Side-chain substitutions in a nanobody against a Prevotella toprim domain-containing protein

The target was a toprim domain-containing protein from Prevotella: ITLIGRNSNVCHLYEGFMDFLSAVIFGIGRGENHIVLNSVANMQKVHHLLDGYAQVYCHLDNDEAGENACVELQKRYGDKVIDHSHLYTGYKDLNEYLMSHKTRK

The starting nanobody, numbered sequentially along the chain, was: QVQLVESGGGLVQAGGSLRLSCAASGSITDFKFRGWYRQAPGKERELVAAILKIGDFPYYADSVKGRFTISRDNAKNTVYLQMNSLKPEDTAVYYCAAVPEYDIDFYWGQGTQVTVSS

Computed backbone of the complex, before any changes:
């Protein structure tokens, strides 16, 4: 788990570092806090950290594990957890979406 | 606009070292991302090392941790990649990349070949 933070009550959650990098490039979560899980299996380790935020944005993979992990957070924390996977609809993750833009002219 | 000029590639024996340089020309000095990618024949381009404006530490791919070091000289608007303990698997074209603070487009160097012989 990697914590990258400013003193913000808004947190962005990523499965891997490459997704976090992509968010930085796109300007997502500028000035806010970020948590990189390094695996959705590490989600249990961050629950206590999420208690301290007013808002949490999920940028997890568009697969069953990522979708289920976000749903579980929404069940636990309600409306403060927002699924942002729609920003990269049609791609596995935010990094795949970024890589498709790197080849444009 | 910004142009990136790479230097320092070449042929080296396994276990050797090389230092790559990437100078950014133009008036832009504020970047949210400076980094090095590499692409071996038949493989996708992969991120090797990066300096992000946010965060306290450089990023390294697992395959290069402990062997490669990225650094920056702000006076020269230049980033470096020190590559130690080189392996044949490190053979690739190395590209420097940059994203200015208020842009989402990557600027790329032309690439420099690194060849590591066994």
């Amino acid at each position: 788990i990697t914590l990258i933070g400013r003193n913000s009550n808004v947190c962005h959650l990523y499965e891997g570092f490459m997704d976090f990098l992509s968010a930085v490039i796109f300007g997502i979560g500028r000035g806010e806090n970020h948590i990189v899980l390094n695996s959705v299996a590490n989600m249990q380790k961050v629950h206590h950290l999420l208690d301290g935020y007013a808002q949490v944005y999920c940028h997890l993979d568009n697969d069953e594990a990522g979708e289920n992990a976000c749903v579980e957070l929404q069940k636990r924390y309600g409306d403060k957890v927002i699924d942002h996977s729609h920003l990269y609809t049609g791609y596995k993750d935010l990094n795949e979406y970024l890589m498709s833009h790197k080849t444009r002219k | 606009q910004v142009q990136l000029v790479e230097s320092g590639g070449g042929l080296v024996q396994a276990g050797g070292s090389l230092r790559l340089s990437c100078a950014a020309s133009g008036s832009i000095t504020d970047f949210k991302f400076r980094g090095w990618y590499r692409q071996a024949p038949g493989k996708e381009r992969e991120l090797v090392a990066a300096i992000l404006k946010i965060g306290d530490f450089p990023y390294y791919a697992d395959s290069v941790k402990g062997r490669f070091t990225i650094s920056r000289d702000n006076a020269k608007n230049t980033v470096y990649l020190q590559m130690n303990s080189l392996k044949p698997e490190d053979t690739a074209v190395y590209y420097c990349a940059a994203v200015p603070e208020y842009d989402i487009d990557f600027y790329w160097g032309q690439g420099t070949q690194v060849t590591v012989s066994s």

All structures and effects described here were predicted by a model, and none was tested experimentally.

1. The first design combined V99K and F106Y in CDR3. Both original residues lay against target I25, and F106 also reached target L98 and K102. The calculation strongly disfavored the pair and found no reliable binding pose. Adding a charge and a hydroxyl to a largely nonpolar contact may have been costly.

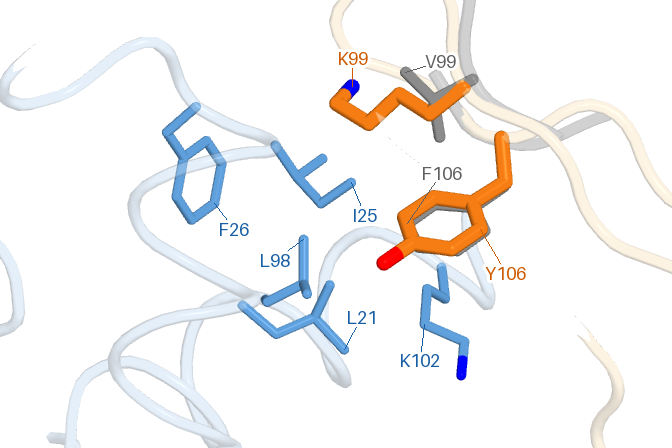
V99K and F106Y near target I25, L98 and K102, with old side chains in gray, new ones in orange and target residues in blue. Here and below, any dashes link polar atoms that lie close in one sampled model; the description keeps to bonds found in a majority of the models.

2. Y59F removed the hydroxyl from a CDR2 tyrosine resting on target F17. Predicted binding was essentially unchanged, and the starting design remained the incumbent. F59 touched target F17 and M18, and binder F57 also met F17, while binder K32 came near the like-charged target R30. The hydroxyl appeared dispensable.

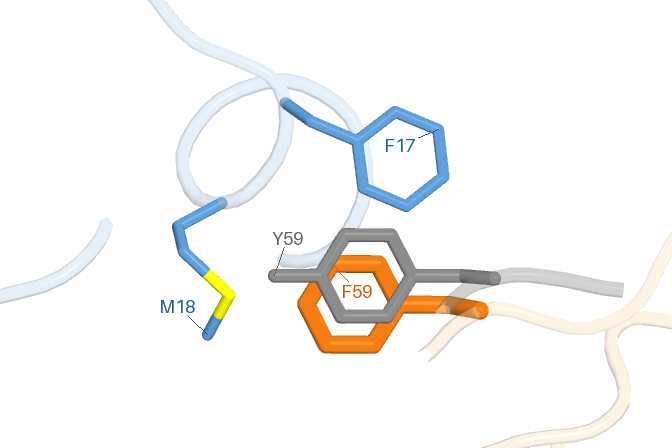
Y59F beside target F17 and M18.

3. Y102W replaced a CDR3 tyrosine that packed against target R30 and hydrogen-bonded to it. The calculation was indifferent, and the substitution was not kept. The tryptophan only grazed R30, suggesting that the tyrosine's contacts contributed little.

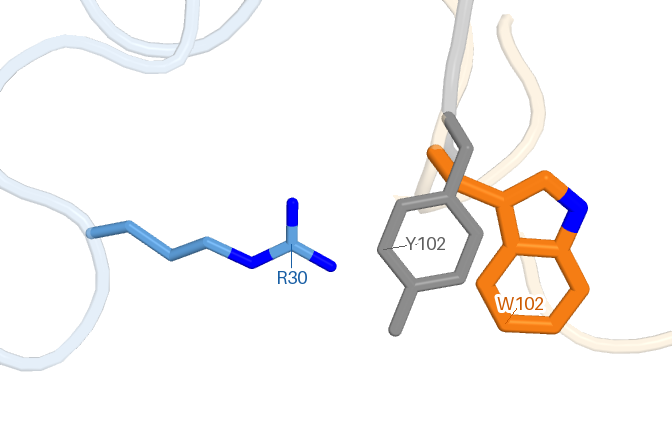
Y102W beside target R30.

4. The next design carried L52W, I104S and F106Q. In CDR2, L52 had contacted target F17, F20 and L21; in CDR3, I104 had met target F26, and F106 target I25, L98 and K102. A much weaker binder was expected, with no dependable pose. Crowding at 52 or lost nonpolar surface in CDR3 could have been responsible.

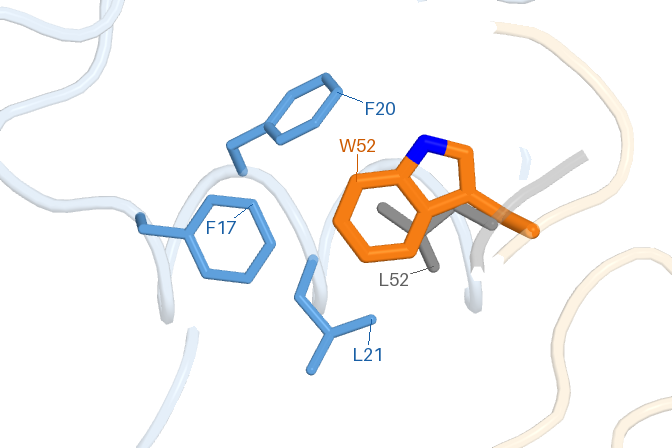
L52W among target F17, F20 and L21.

5. K32D reversed the charge of a CDR1 lysine that lay on target I25 and hydrogen-bonded to its backbone, while F106L shrank the side chain facing target I25, L98 and K102. Together they were expected to hurt greatly, and the pose became uncertain. Aspartate cannot donate the lysine's hydrogen bond, a possible cause that this pairing did not isolate.

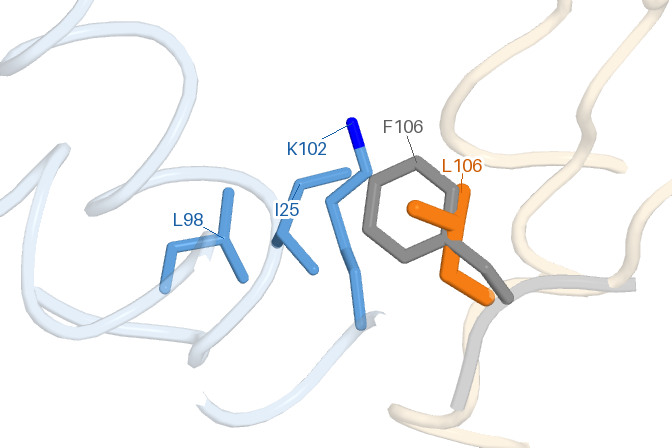
F106L near target I25, L98 and K102.

6. K32L, I54T and Y59W altered the lysine bonded to target I25, the CDR2 isoleucine against target F20 and V24, and the tyrosine on target F17. This design was heavily disfavored and could not be placed with confidence. Loss of the lysine's donor group, a more polar residue at 54 and a bulkier ring at 59 were all plausible liabilities.

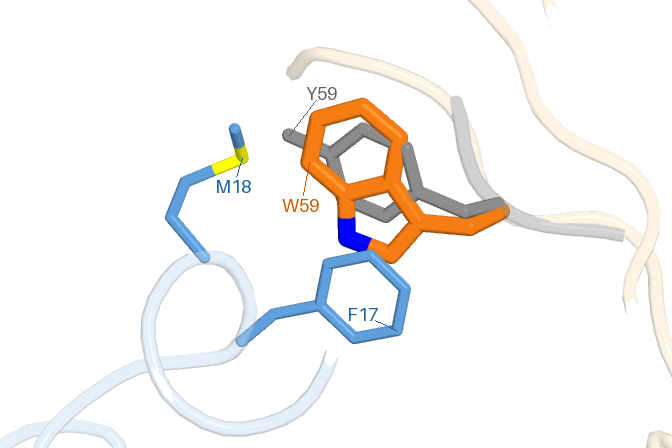
Y59W beside target F17 and M18.

7. V99E and F106I changed two CDR3 residues that shared target I25, the latter also touching target L98 and K102. The result was expected to be a far weaker binder and had no credible pose. As in design 1, a charge beside I25 may have been poorly tolerated, although position 106 changed both times.

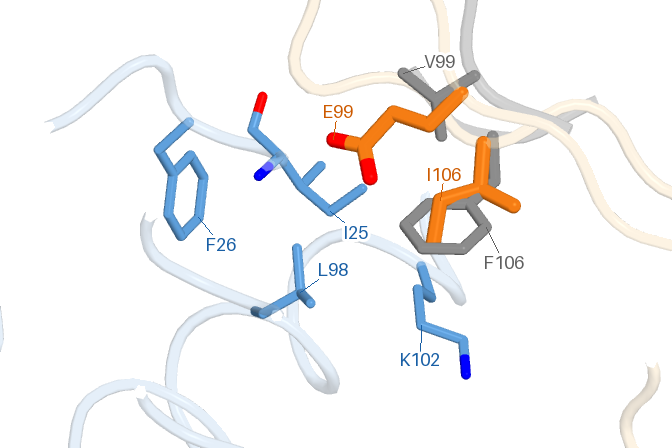
V99E and F106I near target I25, F26, L98 and K102.

8. L52G removed the side chain that met target F17, F20 and L21, and Y102K replaced the tyrosine bonded to target R30. The calculation went sharply against them, yielding no trustworthy pose. Glycine may have loosened CDR2, and lysine may have been repelled by R30.

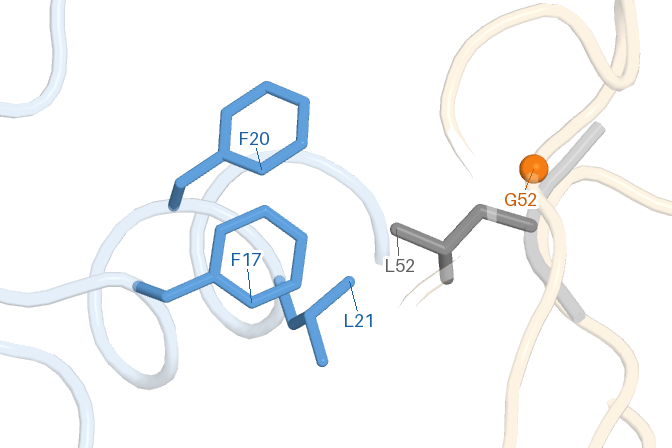
L52G near target F17, F20 and L21.

9. Y59V alone exchanged the ring on target F17 for a short, branched side chain. It was expected to hurt, and no convincing pose emerged. Since phenylalanine had been tolerated, the position probably needed the ring's reach or flat face.

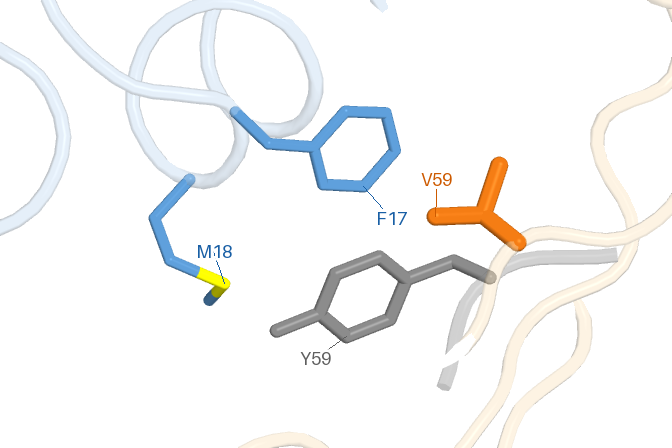
Y59V beside target F17 and M18.

10. F33I and Y59S removed two aromatic rings, one in CDR1 against target L21 and I25, the other against target F17. A much weaker binder was predicted, without a settled pose. Losing the ring at 59 was a likely contributor, given design 9, so the cost of F33I remained unknown.

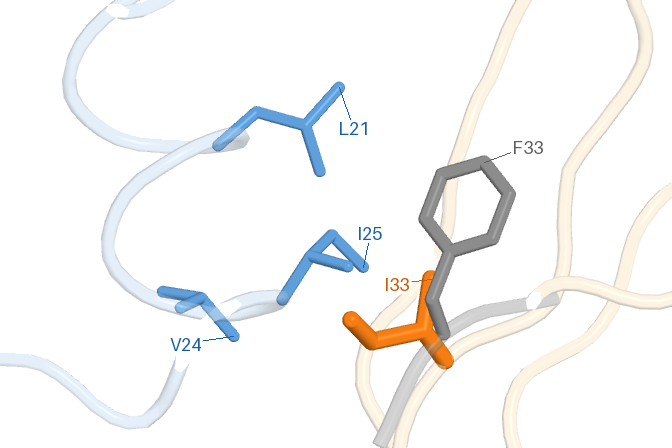
F33I near target L21, V24 and I25.

11. Y59S was next combined with E101W and D103V in CDR3. Y59 had rested on target F17, E101 had formed a salt bridge with target R30, and D103 had only brushed target I25. The combination was strongly disfavored, and its placement was unresolved. Giving up both the ring and the salt bridge offered a reasonable explanation.

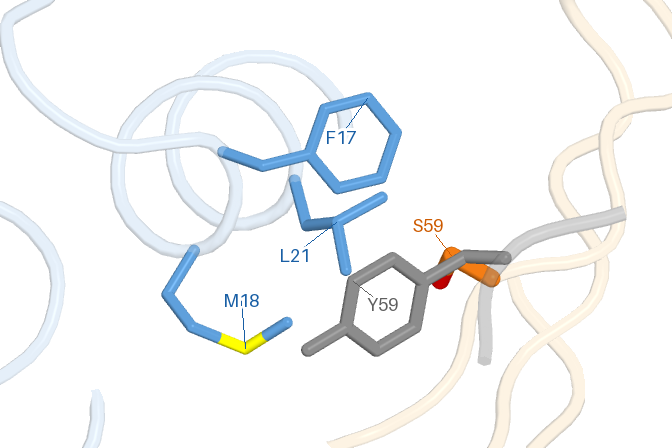
Y59S near target F17, M18 and L21.

12. K32R, Y59F and F106W were conservative substitutions at the lysine bonded to target I25, the tyrosine on target F17 and the phenylalanine against target I25, L98 and K102. This design was expected to be a stronger binder and became the incumbent. R32 hydrogen-bonded to the backbone of both target V24 and I25, despite lying near target R30. F59 added target M18, and W106 kept its predecessor's partners. Binder L47 gained target L21, binder F57 gained F17, and binder I54 traded target F20 for I4. Arginine's additional hydrogen bond may have helped, but its contribution was not isolated.

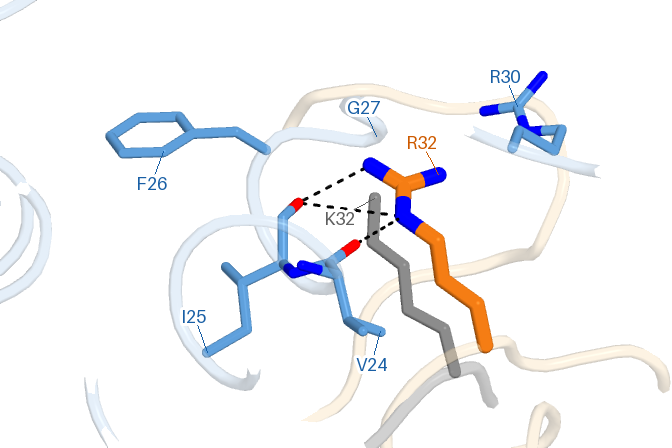
K32R near target V24, I25 and R30.

13. L52Q, F57V and F59M all fell in CDR2. L52 had contacted target F20, L21 and V24, F57 target I4 and F17, and F59 target F17 and M18. They were expected to hurt severely, leaving no reliable pose. Removing two rings and adding an amide probably spoiled the fit to this hydrophobic patch.

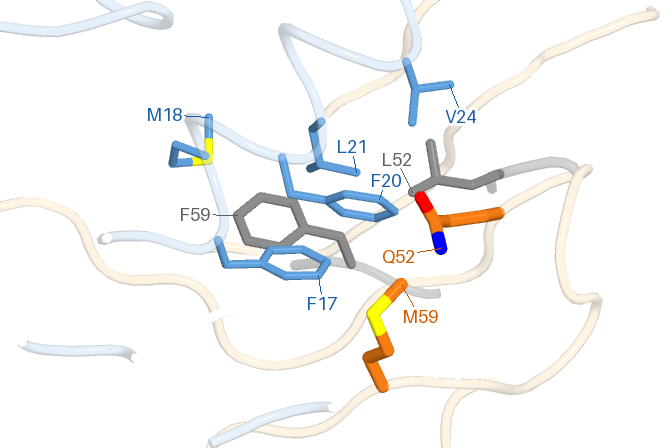
L52Q and F59M near target F17, M18, F20, L21 and V24.

14. G55Y enlarged a CDR2 glycine with no consistent target contact, F59Y restored the hydroxyl near target F17 and M18, and E101W replaced the salt-bridge partner of target R30. The calculation disfavored this design by a wide margin and gave no secure pose. Because tyrosine had earlier served at 59, added bulk at 55 or the lost salt bridge seemed likelier causes.

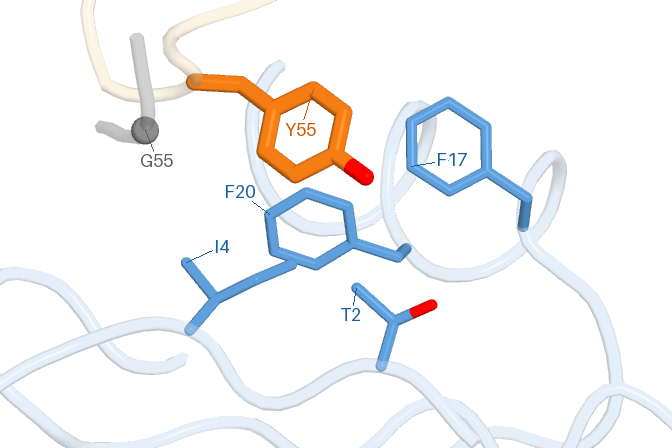
G55Y near target T2, I4, F17 and F20.

15. L52A shortened the leucine against target F20, L21 and V24, while P58R replaced a CDR2 proline that made no lasting contact. The pair was favored, and both substitutions entered the incumbent. A52 retained only V24, and R58 formed no stable contact. Binder I54 gained target G5 and F20, and binder F57 also gained F20, whereas binder F33 and L47 lost target L21. A smaller side chain, the removal of proline, or both may have let the loop settle differently.

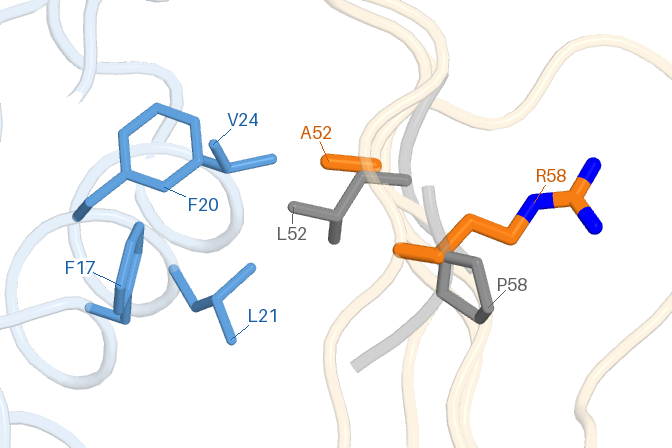
L52A and P58R, with target F17, F20, L21 and V24.

16. I54Y, E101W and Y102W placed large rings where isoleucine had met target I4, G5 and F20, and where glutamate and tyrosine had engaged target R30. The design was expected to be a far weaker binder, and its pose was indeterminate. Y102W had been neutral earlier, which pointed toward crowding at 54 or loss of the salt bridge.

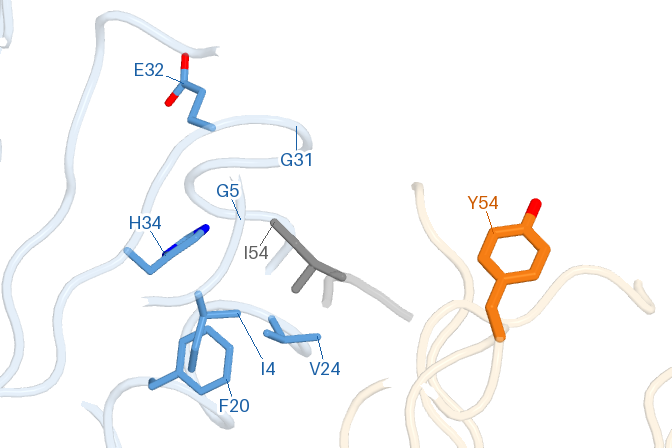
I54Y near target I4, G5, F20 and V24.

17. F33Y, G55A and Y102L changed a ring on target I25, a glycine just touching target I4 and a tyrosine against target R30. A large loss in binding was computed, with no well-defined pose. The earlier contacts did not readily explain so large an effect.

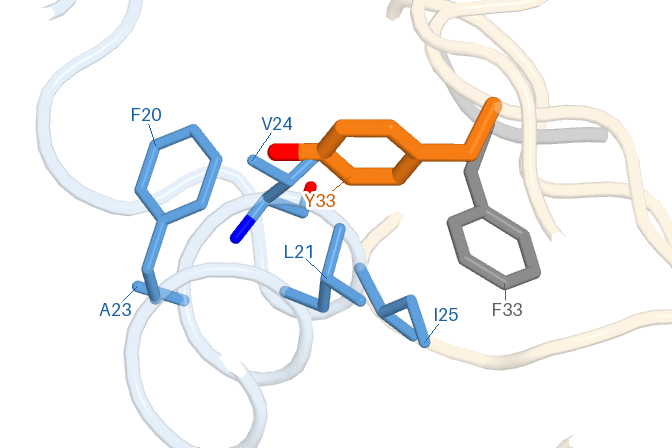
F33Y near target L21, V24 and I25.

18. W106L alone reduced the CDR3 side chain lying against target I25, L98 and K102. It was expected to help and was carried forward. Leucine kept I25 and K102 but released L98, and binder Y37 lost target M99. Framework residue W108, however, now hydrogen-bonded to the backbone of target K102 and packed against target T103. The smaller residue may have allowed this closer approach. Its success also cast suspicion on K32D in design 5, although the background differed.

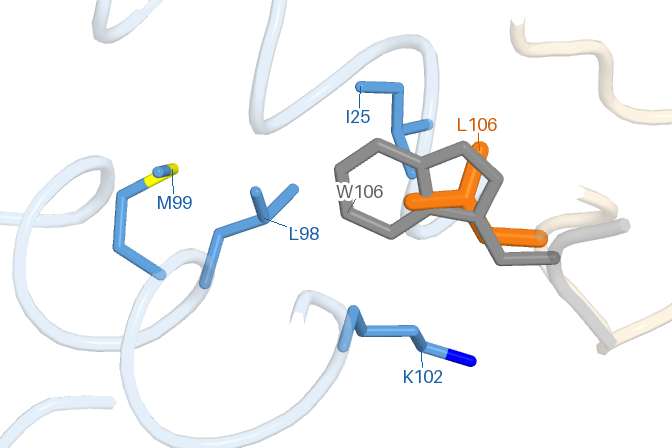
W106L near target I25, L98, M99 and K102.

19. F33Y and V99S added hydroxyls at two positions contacting target I25, and Y102Q replaced a tyrosine by then only skimming target R30. The calculation strongly disfavored them and produced no dependable pose. Polar groups around I25 may have been to blame.

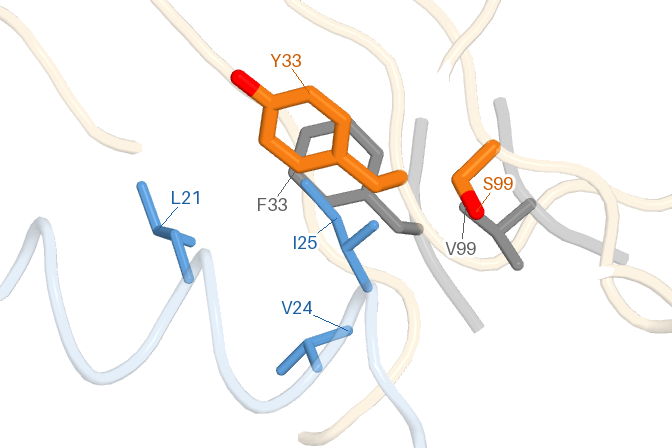
F33Y and V99S near target L21, V24 and I25.

The best design overall was design 18, which differed from the start by K32R, L52A, P58R, Y59F and F106L. It was expected to be a much stronger binder than the starting nanobody, although its modelled interface was only moderately certain.

Its sequence was: QVQLVESGGGLVQAGGSLRLSCAASGSITDFRFRGWYRQAPGKERELVAAIAKIGDFRFYADSVKGRFTISRDNAKNTVYLQMNSLKPEDTAVYYCAAVPEYDIDLYWGQGTQVTVSS

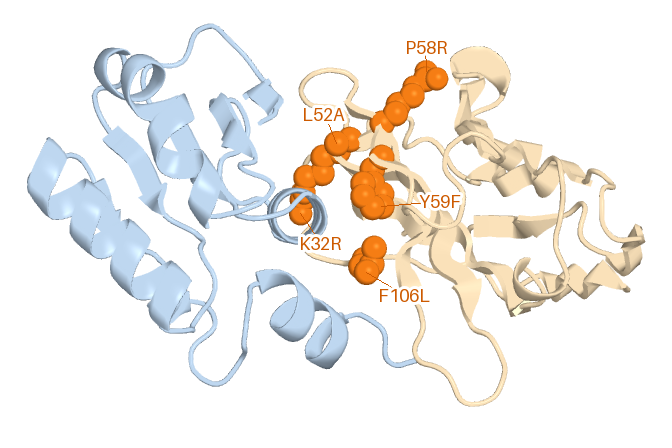
The final complex, with the target in pale blue, the binder in pale orange and side chains differing from the start as orange spheres.

Taken together, the predictions favored nonpolar coverage of the target's helical residues F17, M18, F20, L21, V24 and I25. In the binder, F57 and F59 supplied rings against F17 and its neighbors, supported by L47 and I54, with a small alanine at 52. Binder F33, V99 and L106 surrounded target I25, and leucine was preferred to tryptophan at 106. The favored polar contacts ran from binder R32 to the backbone of target V24 and I25, from binder E101 to target R30, and from the I104 backbone and W108 of the binder to target K102.

The calculations argued against a short side chain at binder position 59. They also cautioned against polar or charged residues at 33 and 99, loss of the hydrogen-bond donor at 32, loss of the acid at 101, and bulky rings at 52, 54 or 55. These latter cautions were less certain, because each rested on designs carrying several substitutions at once.